Side-chain replacements in a nanobody designed against an ArsR-type domain

The target is the HTH arsR-type domain-containing protein from Rickettsiaceae bacterium 4572_127.

Target sequence: MKATTISVFKALGHKRRVQILKKISFRHQKKEKATLVFLSNELGIPRESTRFHLEELIKAKLIKKEKRKGGYVYISFERHLILDAKIALGEFLQ

Starting nanobody, numbered sequentially along the chain: DVQLVESGGGLVQPGGSLRLSCAASGDADSAVLMGWYRQAPGKQRELVATILLDVPTDYADSVKGRFTISRDNAKNTVYLQMNSLRPEDTAVYYCNAVRVSGGGVLYAYWGQGTLVTVSS

The predicted pose of the binder on its target:
Amino acid sequence: MKATTISVFKALGHKRRVQILKKISFRHQKKEKATLVFLSNELGIPRESTRFHLEELIKAKLIKKEKRKGGYVYISFERHLILDAKIALGEFLQ
Amino acid sequence: DVQLVESGGGLVQPGGSLRLSCAASGDADSAVLMGWYRQAPGKQRELVATILLDVPTDYADSVKGRFTISRDNAKNTVYLQMNSLRPEDTAVYYCNAVRVSGGGVLYAYWGQGTLVTVSS
């Protein structure tokens, strides 16, 4: 298993981070922006906790942030890393 | 814990279509990988299709172009649309989910299965 895949699994080891990823992916599918305020409100947790989880996802390269007028938006990052995680999960299930 | 309930199996003629559903409950929001596997009598369980988050990621060669996996994020439900069914698609179809817990530990969950029979 690649070291980057281990980092991805560690980042996904918290239910709030999985929820954040799903919500960012859903917003991207709808061509809408995912902001800290939006994610904090959707999860019902403080912005400080939400920011901490977002930084963990950024460290794992699962998302990135872009500066826009009015603050940062968060977007899904490398599809390649998602595919590598899929391969490792498939091997785990065999 | 994640609970998985499959539905939509049945008897269908060759060339027909079925749509399988997998409803996930419990800690379903924490599942990152879901998928469909099948087991025909006397054979090993085989991968049919997987979806990571909301991205379809794998299909068995034997089902490519005929089957489509999809996910409804609002309902925590995963679907398998099966078109152009053949007798060799006859099997028990199982839904699967993988959750990642603290420290990166992987947990797999399986449904009870739903029978699909393709026969004249």
């Amino acid at each position: 298993m690649k070291a980057t895949t281990i980092s991805v699994f560690k980042a996904l080891g918290h239910k709030r981070r999985v929820q954040i990823l799903k919500k960012i992916s859903f917003r991207h599918q709808k061509k809408e922006k995912a902001t800290l305020v939006f994610l904090s409100n959707e999860l019902g947790i403080p912005r400080e906790s939400t920011r901490f989880h977002l930084e963990e996802l950024i460290k794992a390269k699962l998302i990135k942030k872009e500066k826009r007028k009015g603050g940062y938006v968060y977007i899904s990052f490398e599809r390649h890393l998602i595919l590598d995680a899929k391969i490792a999960l498939g091997e785990f299930l065999q | 814990d994640v609970q998985l309930v499959e539905s939509g199996g049945g008897l269908v003629q060759p060339g027909g279509s079925l749509r399988l559903s997998c409803a996930a409950s419990g800690d379903a929001d924490s599942a990152v990988l879901m998928g469909w596997y099948r087991q025909a009598p006397g054979k090993q369980r085989e991968l049919v299709a997987t979806i990571l988050l909301d991205v379809p990621t794998d299909y068995a060669d034997s089902v490519k172009g005929r089957f489509t996996i999809s996910r409804d994020n609002a309902k925590n439900t995963v679907y398998l649309q099966m078109n152009s069914l053949r007798p060799e698609d006859t099997a028990v179809y199982y839904c699967n989910a993988v959750r990642v817990s603290g420290g990166g530990v992987l947990y797999a969950y399986w449904g009870q299965g739903t029978l699909v029979t393709v026969s004249s």

All structures here are computed, and every effect on binding is a prediction drawn from them, not a measurement.

The first mutant is Leu53Met, in CDR2 of the nanobody, where the leucine rests against Leu21 and Lys22 of the target. Its predicted affinity for the target decreases, and the starting design remains the parent, the best design so far and the one on which each mutant is built. No reliable bound arrangement emerges for the methionine. A compact, branched side chain may fit this surface better than a longer, flexible one.

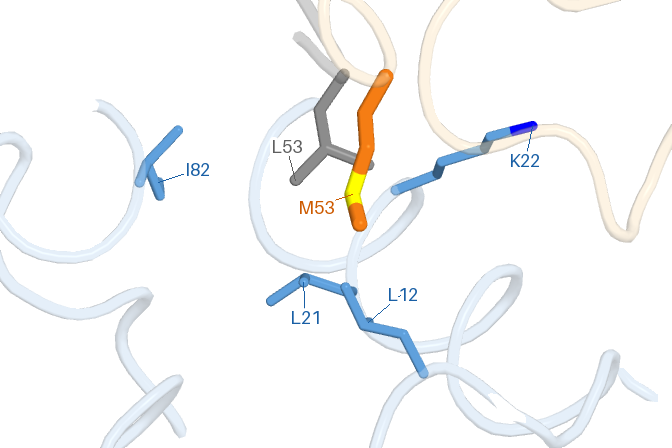
Leu53Met is shown near target Leu12, Leu21, Lys22 and Ile82, with the old side chain gray, the new one orange and target residues blue. In every panel, a dashed line is a polar contact in that particular model; the text counts only contacts that most of the models share.

Thr50Ser removes a methyl group from a CDR2 residue that has no consistent contact with the target. Our model suggests that it enhances recognition of the target, and the mutant becomes the parent. The serine makes no consistent contact either, so the interface offers no direct explanation.

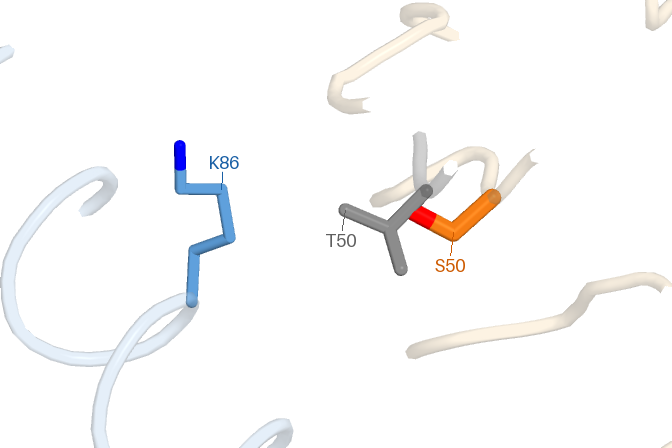
Thr50Ser is shown with target Lys86.

Ala108Ser adds a hydroxyl to a CDR3 alanine that lies against target Phe92. Placed in the parent, it shifts predicted binding very unfavorably and is discarded. The complex cannot be modelled with confidence. A plausible reason is that the hydroxyl must shed water to approach an aromatic ring that offers little hydrogen bonding in return.

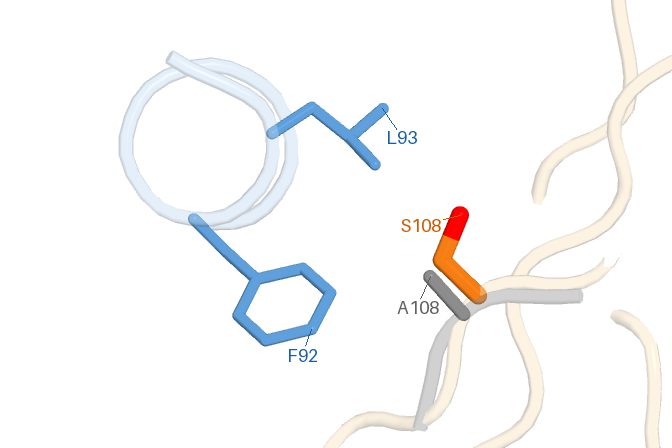
Ala108Ser is shown with target Phe92 and Leu93.

Next, Thr57Leu is examined, at a CDR2 position in contact with target Lys86. Predicted binding is greatly diminished, and the threonine stays. This mutant has no dependable docked structure, so the cause is uncertain, but a larger, wholly nonpolar side chain may be a poor neighbor for the charged lysine.

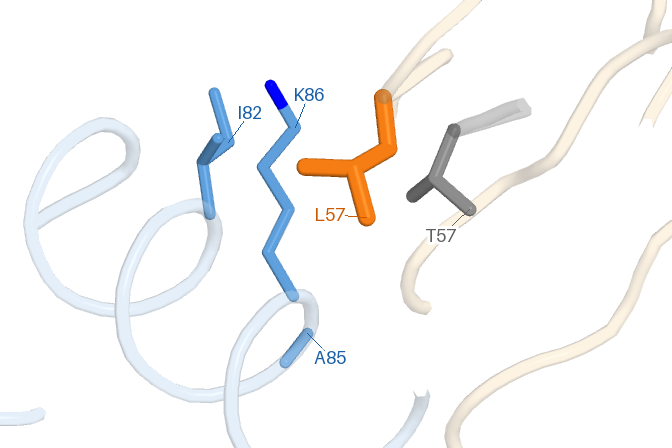
Thr57Leu is shown with target Ile82, Ala85 and Lys86.

Leu33Asn puts an amide in place of a CDR1 leucine that touches target Leu89. The prediction amounts to a gain for binding, and the replacement is carried forward. Asn33 still touches Leu89, and nanobody Asp58 gains a packing contact with target Lys86. A polar residue is not an obvious partner for leucine, so the benefit may come from a small adjustment in how the nanobody sits.

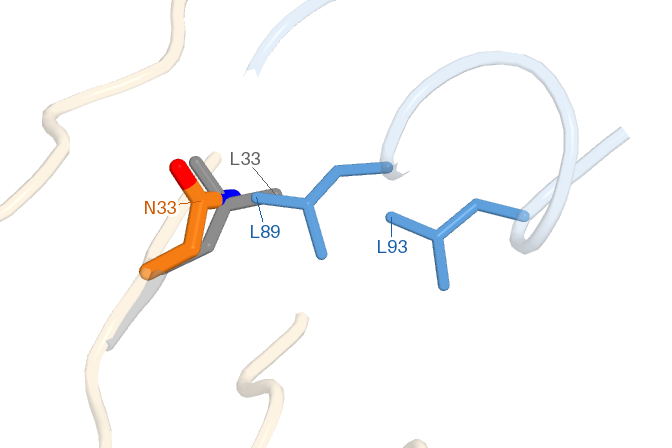
Leu33Asn is shown with target Leu89 and Leu93.

Ser30Arg lengthens a CDR1 side chain that lies beside target Lys15. The mutant's computed affinity decreases, and the parent is kept. Arg30 preserves the contact, and nanobody Asp29 now also meets Lys15. The likely cost is electrostatic, since the arginine brings a positive charge up to a residue that already carries one.

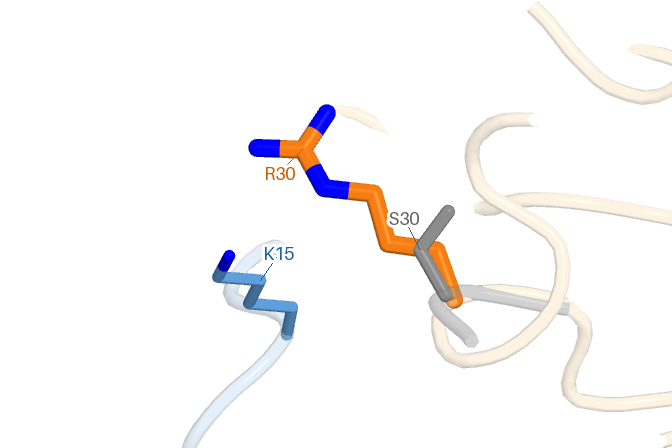
Ser30Arg is shown with target Lys15.

Ala108Ser is now made in the current parent, which carries Ser50 and Asn33 and whose alanine still faces target Phe92. Our model suggests that it again severely hinders recognition, and it is not kept. This time a structure is available, with the serine against Phe92. Nanobody Leu52 and Asn73 gain contacts with target Ala85 and Lys22, respectively, while Asp58 loses its packing with target Lys86 and Asn96 its contact with target Leu93. The same result in two backgrounds suggests that a hydroxyl suits this nonpolar spot poorly.

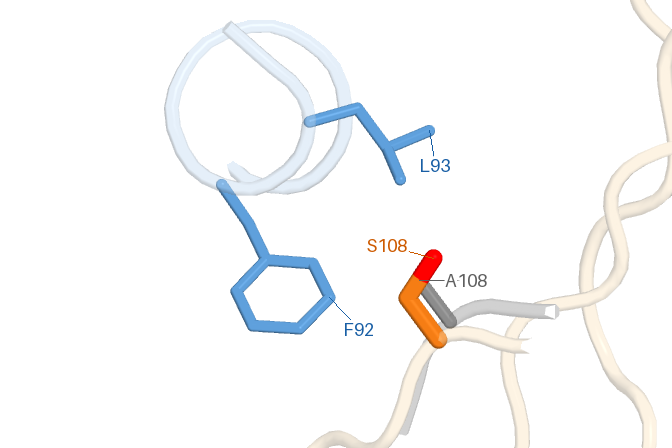
Ala108Ser is shown in this parent with target Phe92 and Leu93.

Leu53Phe+Tyr107Val changes the CDR2 leucine, here touching target Leu21, together with a CDR3 tyrosine that only grazes target Phe92. In the parent, the pair shifts modelled binding sharply for the worse, and neither replacement is retained. Phe53 reaches target Leu12, Leu21 and Lys22, while Val107 remains at the fringe of Phe92. The ring may crowd its site, or the loss of the tyrosine may unsettle CDR3; this mutant cannot separate the two.

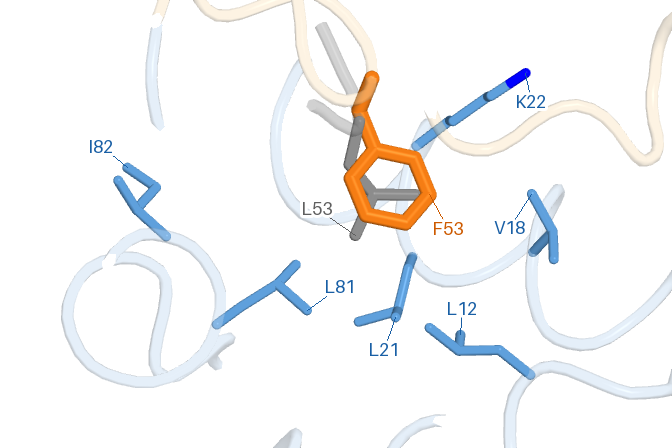
Leu53Phe is shown with target Leu12, Val18, Leu21, Lys22, Leu81 and Ile82.

Val32Ile+Val105Arg is examined next. Val32, in CDR1, contacts target Leu12 and Val18, whereas Val105, in CDR3, has no lasting partner on the target. Binding is predicted to be enhanced, and the double mutant becomes the parent. Ile32 keeps both contacts and adds target Phe9 and Leu89, while Arg105 finds no regular partner. Fuller occupation of a hydrophobic pocket is an attractive explanation, but neither replacement is tested alone, so the gain belongs to the pair.

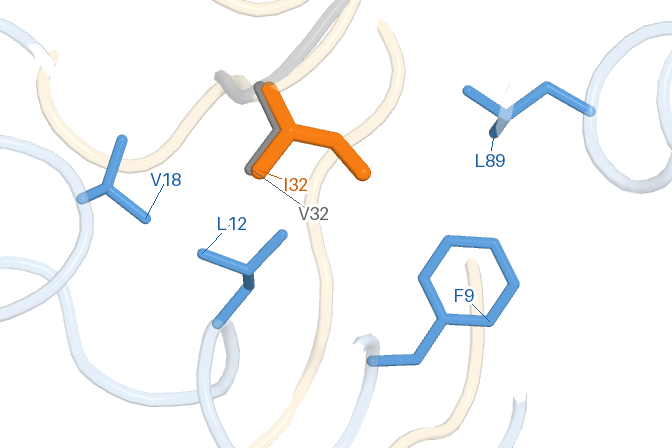
Val32Ile is shown with target Phe9, Leu12, Val18 and Leu89.

Tyr107Ser changes only the CDR3 tyrosine at the edge of target Phe92. The computed result is a large loss for binding, and the tyrosine is kept. The serine brushes Phe92 just as lightly, so target contacts do not account for the loss. The ring may instead support the shape of the loop, which would also fit the result for the double mutant containing Val107.

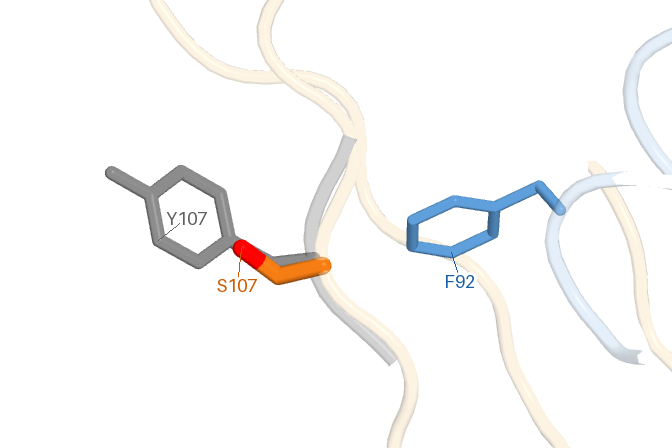
Tyr107Ser is shown with target Phe92.

Ile32Gly removes the CDR1 side chain that sits among target Phe9, Leu12, Val18 and Leu89. The mutant's predicted affinity falls steeply, and the parent stands. No trustworthy binding mode is found. Glycine probably leaves the hydrophobic pocket empty and loosens the loop. This supports a need for nonpolar bulk here, although it does not establish that isoleucine outperforms valine.

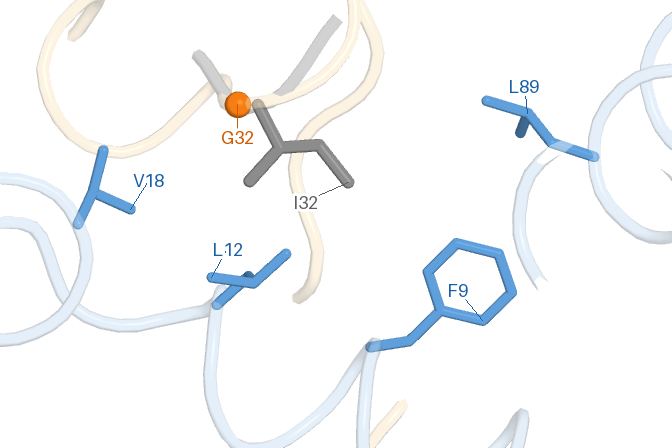
Ile32Gly is shown with target Phe9, Leu12, Val18 and Leu89.

Val100Asp introduces a carboxylate where a CDR3 valine meets target Phe9, Leu12 and Gly13. Our model suggests that it strongly hinders recognition, and it is set aside. The nanobody cannot be placed on the target with any certainty. Burying a charge against this nonpolar patch would be costly, even on a target with many lysines.

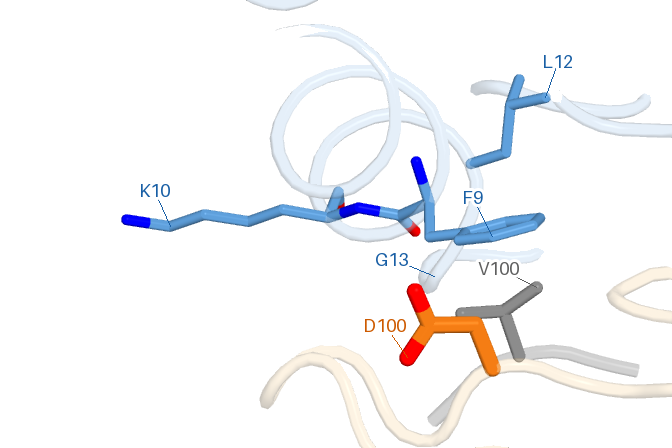
Val100Asp is shown with target Phe9, Lys10, Leu12 and Gly13.

Asp29Gln alters a CDR1 residue that, in this parent, forms a hydrogen bond with target Gln19. It shifts expected binding far in the unfavorable direction, and the aspartate is retained. Gln29 lacks that bond and only skims target Lys22, a residue with which nanobody Asn73 gains contact and Asp54 loses it. Losing both the hydrogen bond and a negative charge near target Lys15 and Lys22 probably explains the decline.

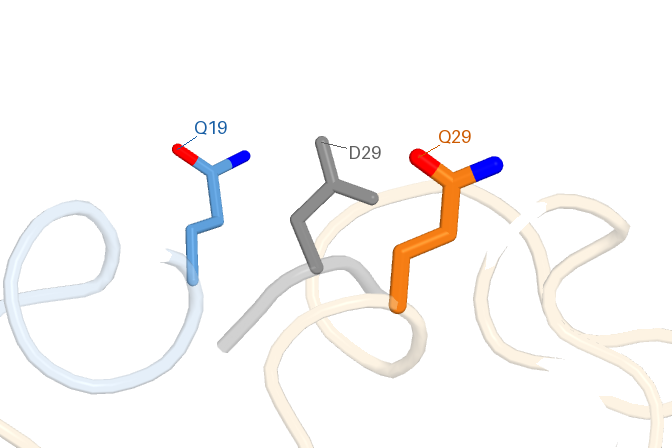
Asp29Gln is shown with target Gln19.

Gly102Gln is examined at a CDR3 position whose backbone forms a hydrogen bond with that of target Gly13. Modelled binding is diminished, so the glycine stays. The bond survives, although nanobody Asp54 loses its contact with target Lys22. The local contacts give no clear reason, but glycine may allow a loop conformation that glutamine adopts less easily.

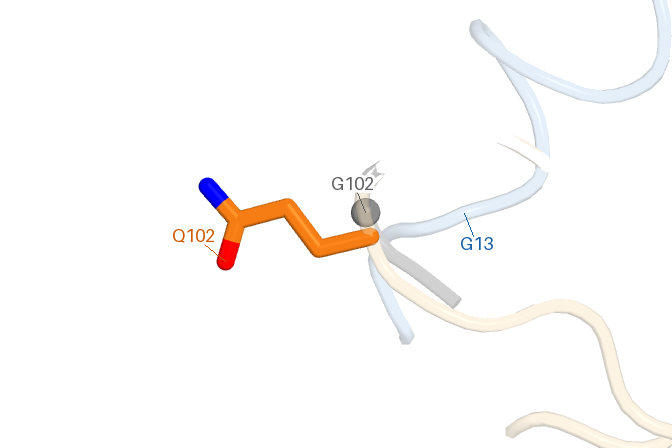
Gly102Gln is shown with target Gly13.

Pro56Phe replaces a CDR2 proline that has no persistent contact with the target. It emerges as a predicted gain for binding and enters the parent. Phe56 lies against target Phe77 and Ile82. Nanobody Val55 now reaches target Ser25, and target Lys22 gains a salt bridge with Asp54 and a backbone hydrogen bond from nanobody Asp29. In exchange, nanobody Leu52 leaves target Leu89, and Asp58 gives up its packing and salt bridge with target Lys86. The ring probably covers a previously unused hydrophobic patch, and removing the proline may also let the loop settle differently.

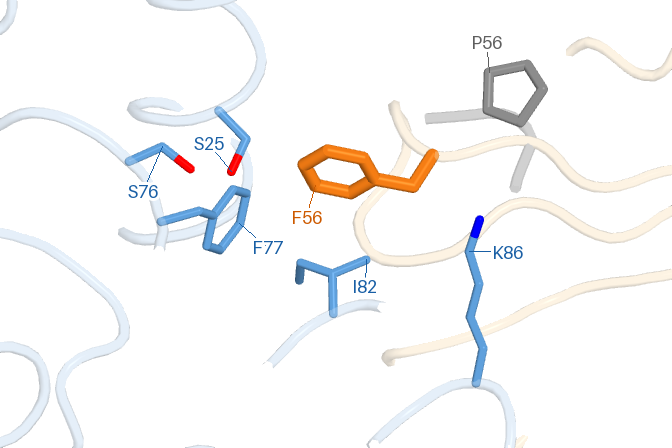
Pro56Phe is shown with target Ser25, Ser76, Phe77, Ile82 and Lys86, with the old nanobody superimposed on the new pose.

Leu52Phe enlarges a CDR2 residue in contact with target Ile82. The mutant's predicted affinity is essentially maintained, and the parent is left as it is. Phe52 spreads across target Ile82, Ala85, Lys86 and Leu89. Nanobody Asp58 recovers its salt bridge with Lys86, but Thr57 loses its backbone hydrogen bond to the same lysine. These gains and losses appear to cancel.

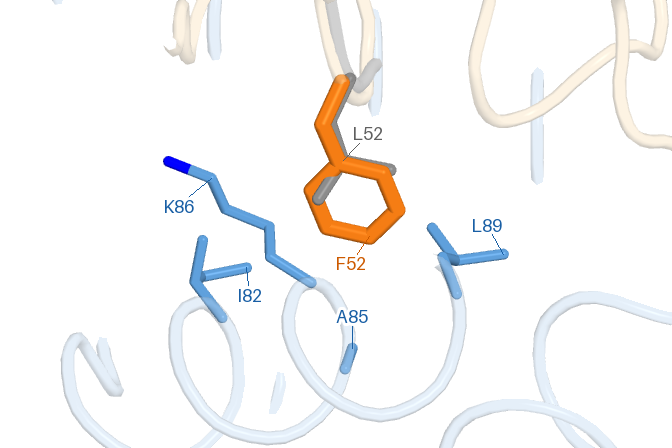
Leu52Phe is shown with target Ile82, Ala85, Lys86 and Leu89.

Leu106Tyr changes a CDR3 leucine that lies against target Phe9 and Phe92. Our model suggests that it greatly hinders recognition, and the leucine is kept. The tyrosine touches the same two rings, so no lost contact explains the result. Its rigid bulk or its hydroxyl may be hard to accommodate there.

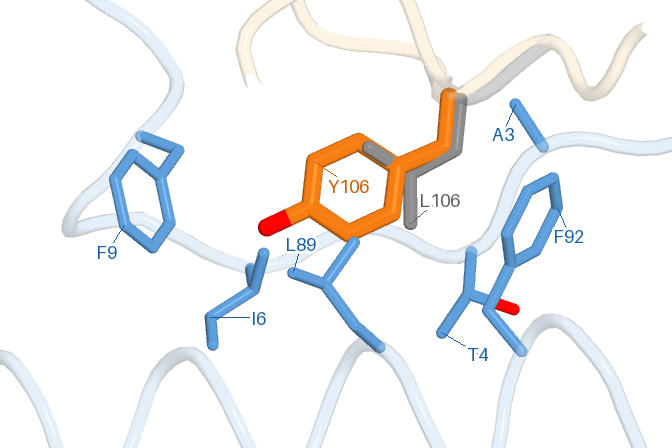
Leu106Tyr is shown with target Ala3, Thr4, Ile6, Phe9, Leu89 and Phe92.

The best design overall carries Val32Ile+Leu33Asn+Thr50Ser+Pro56Phe+Val105Arg. It is predicted to bind far better than the starting nanobody, and its interface is modelled with confidence.

Final sequence: DVQLVESGGGLVQPGGSLRLSCAASGDADSAINMGWYRQAPGKQRELVASILLDVFTDYADSVKGRFTISRDNAKNTVYLQMNSLRPEDTAVYYCNAVRVSGGGRLYAYWGQGTLVTVSS

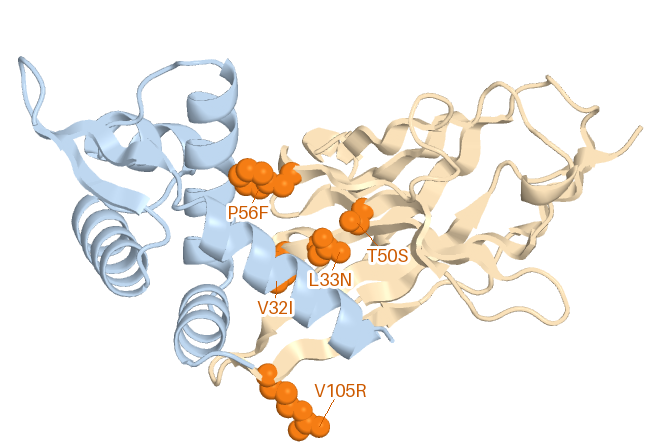
The final complex is shown with the target pale blue, the nanobody pale orange and the side chains that differ from the start as orange spheres.

The predictions favor a binder that covers the target's hydrophobic helical surface with closely fitting nonpolar side chains. Nanobody Ile32, Val100, Leu106 and Ala108 serve the patch formed by target Phe9, Leu12, Val18, Leu89 and Phe92, with Val98 against target Leu89 and Leu93. In CDR2, the preference is for leucine at 53 against target Leu21 and an aromatic ring at 56 against target Phe77 and Ile82, while 52 accepts leucine or phenylalanine. Around this core, the models favor acidic residues near the target's lysines, with nanobody Asp27 and Asp29 paired to Lys15 and Asp54 to Lys22. They also favor Thr57 beside target Lys86, Gly102 beside target Gly13, and Asn33, Ser50 and Tyr107, whose benefits the contacts do not fully explain. The changes they disfavor are emptying the pocket at nanobody position 32, placing a carboxylate at 100 or a hydroxyl at 108, enlarging 57 to leucine or 106 to tyrosine, removing the negative charge at 29, and adding a positive charge at 30.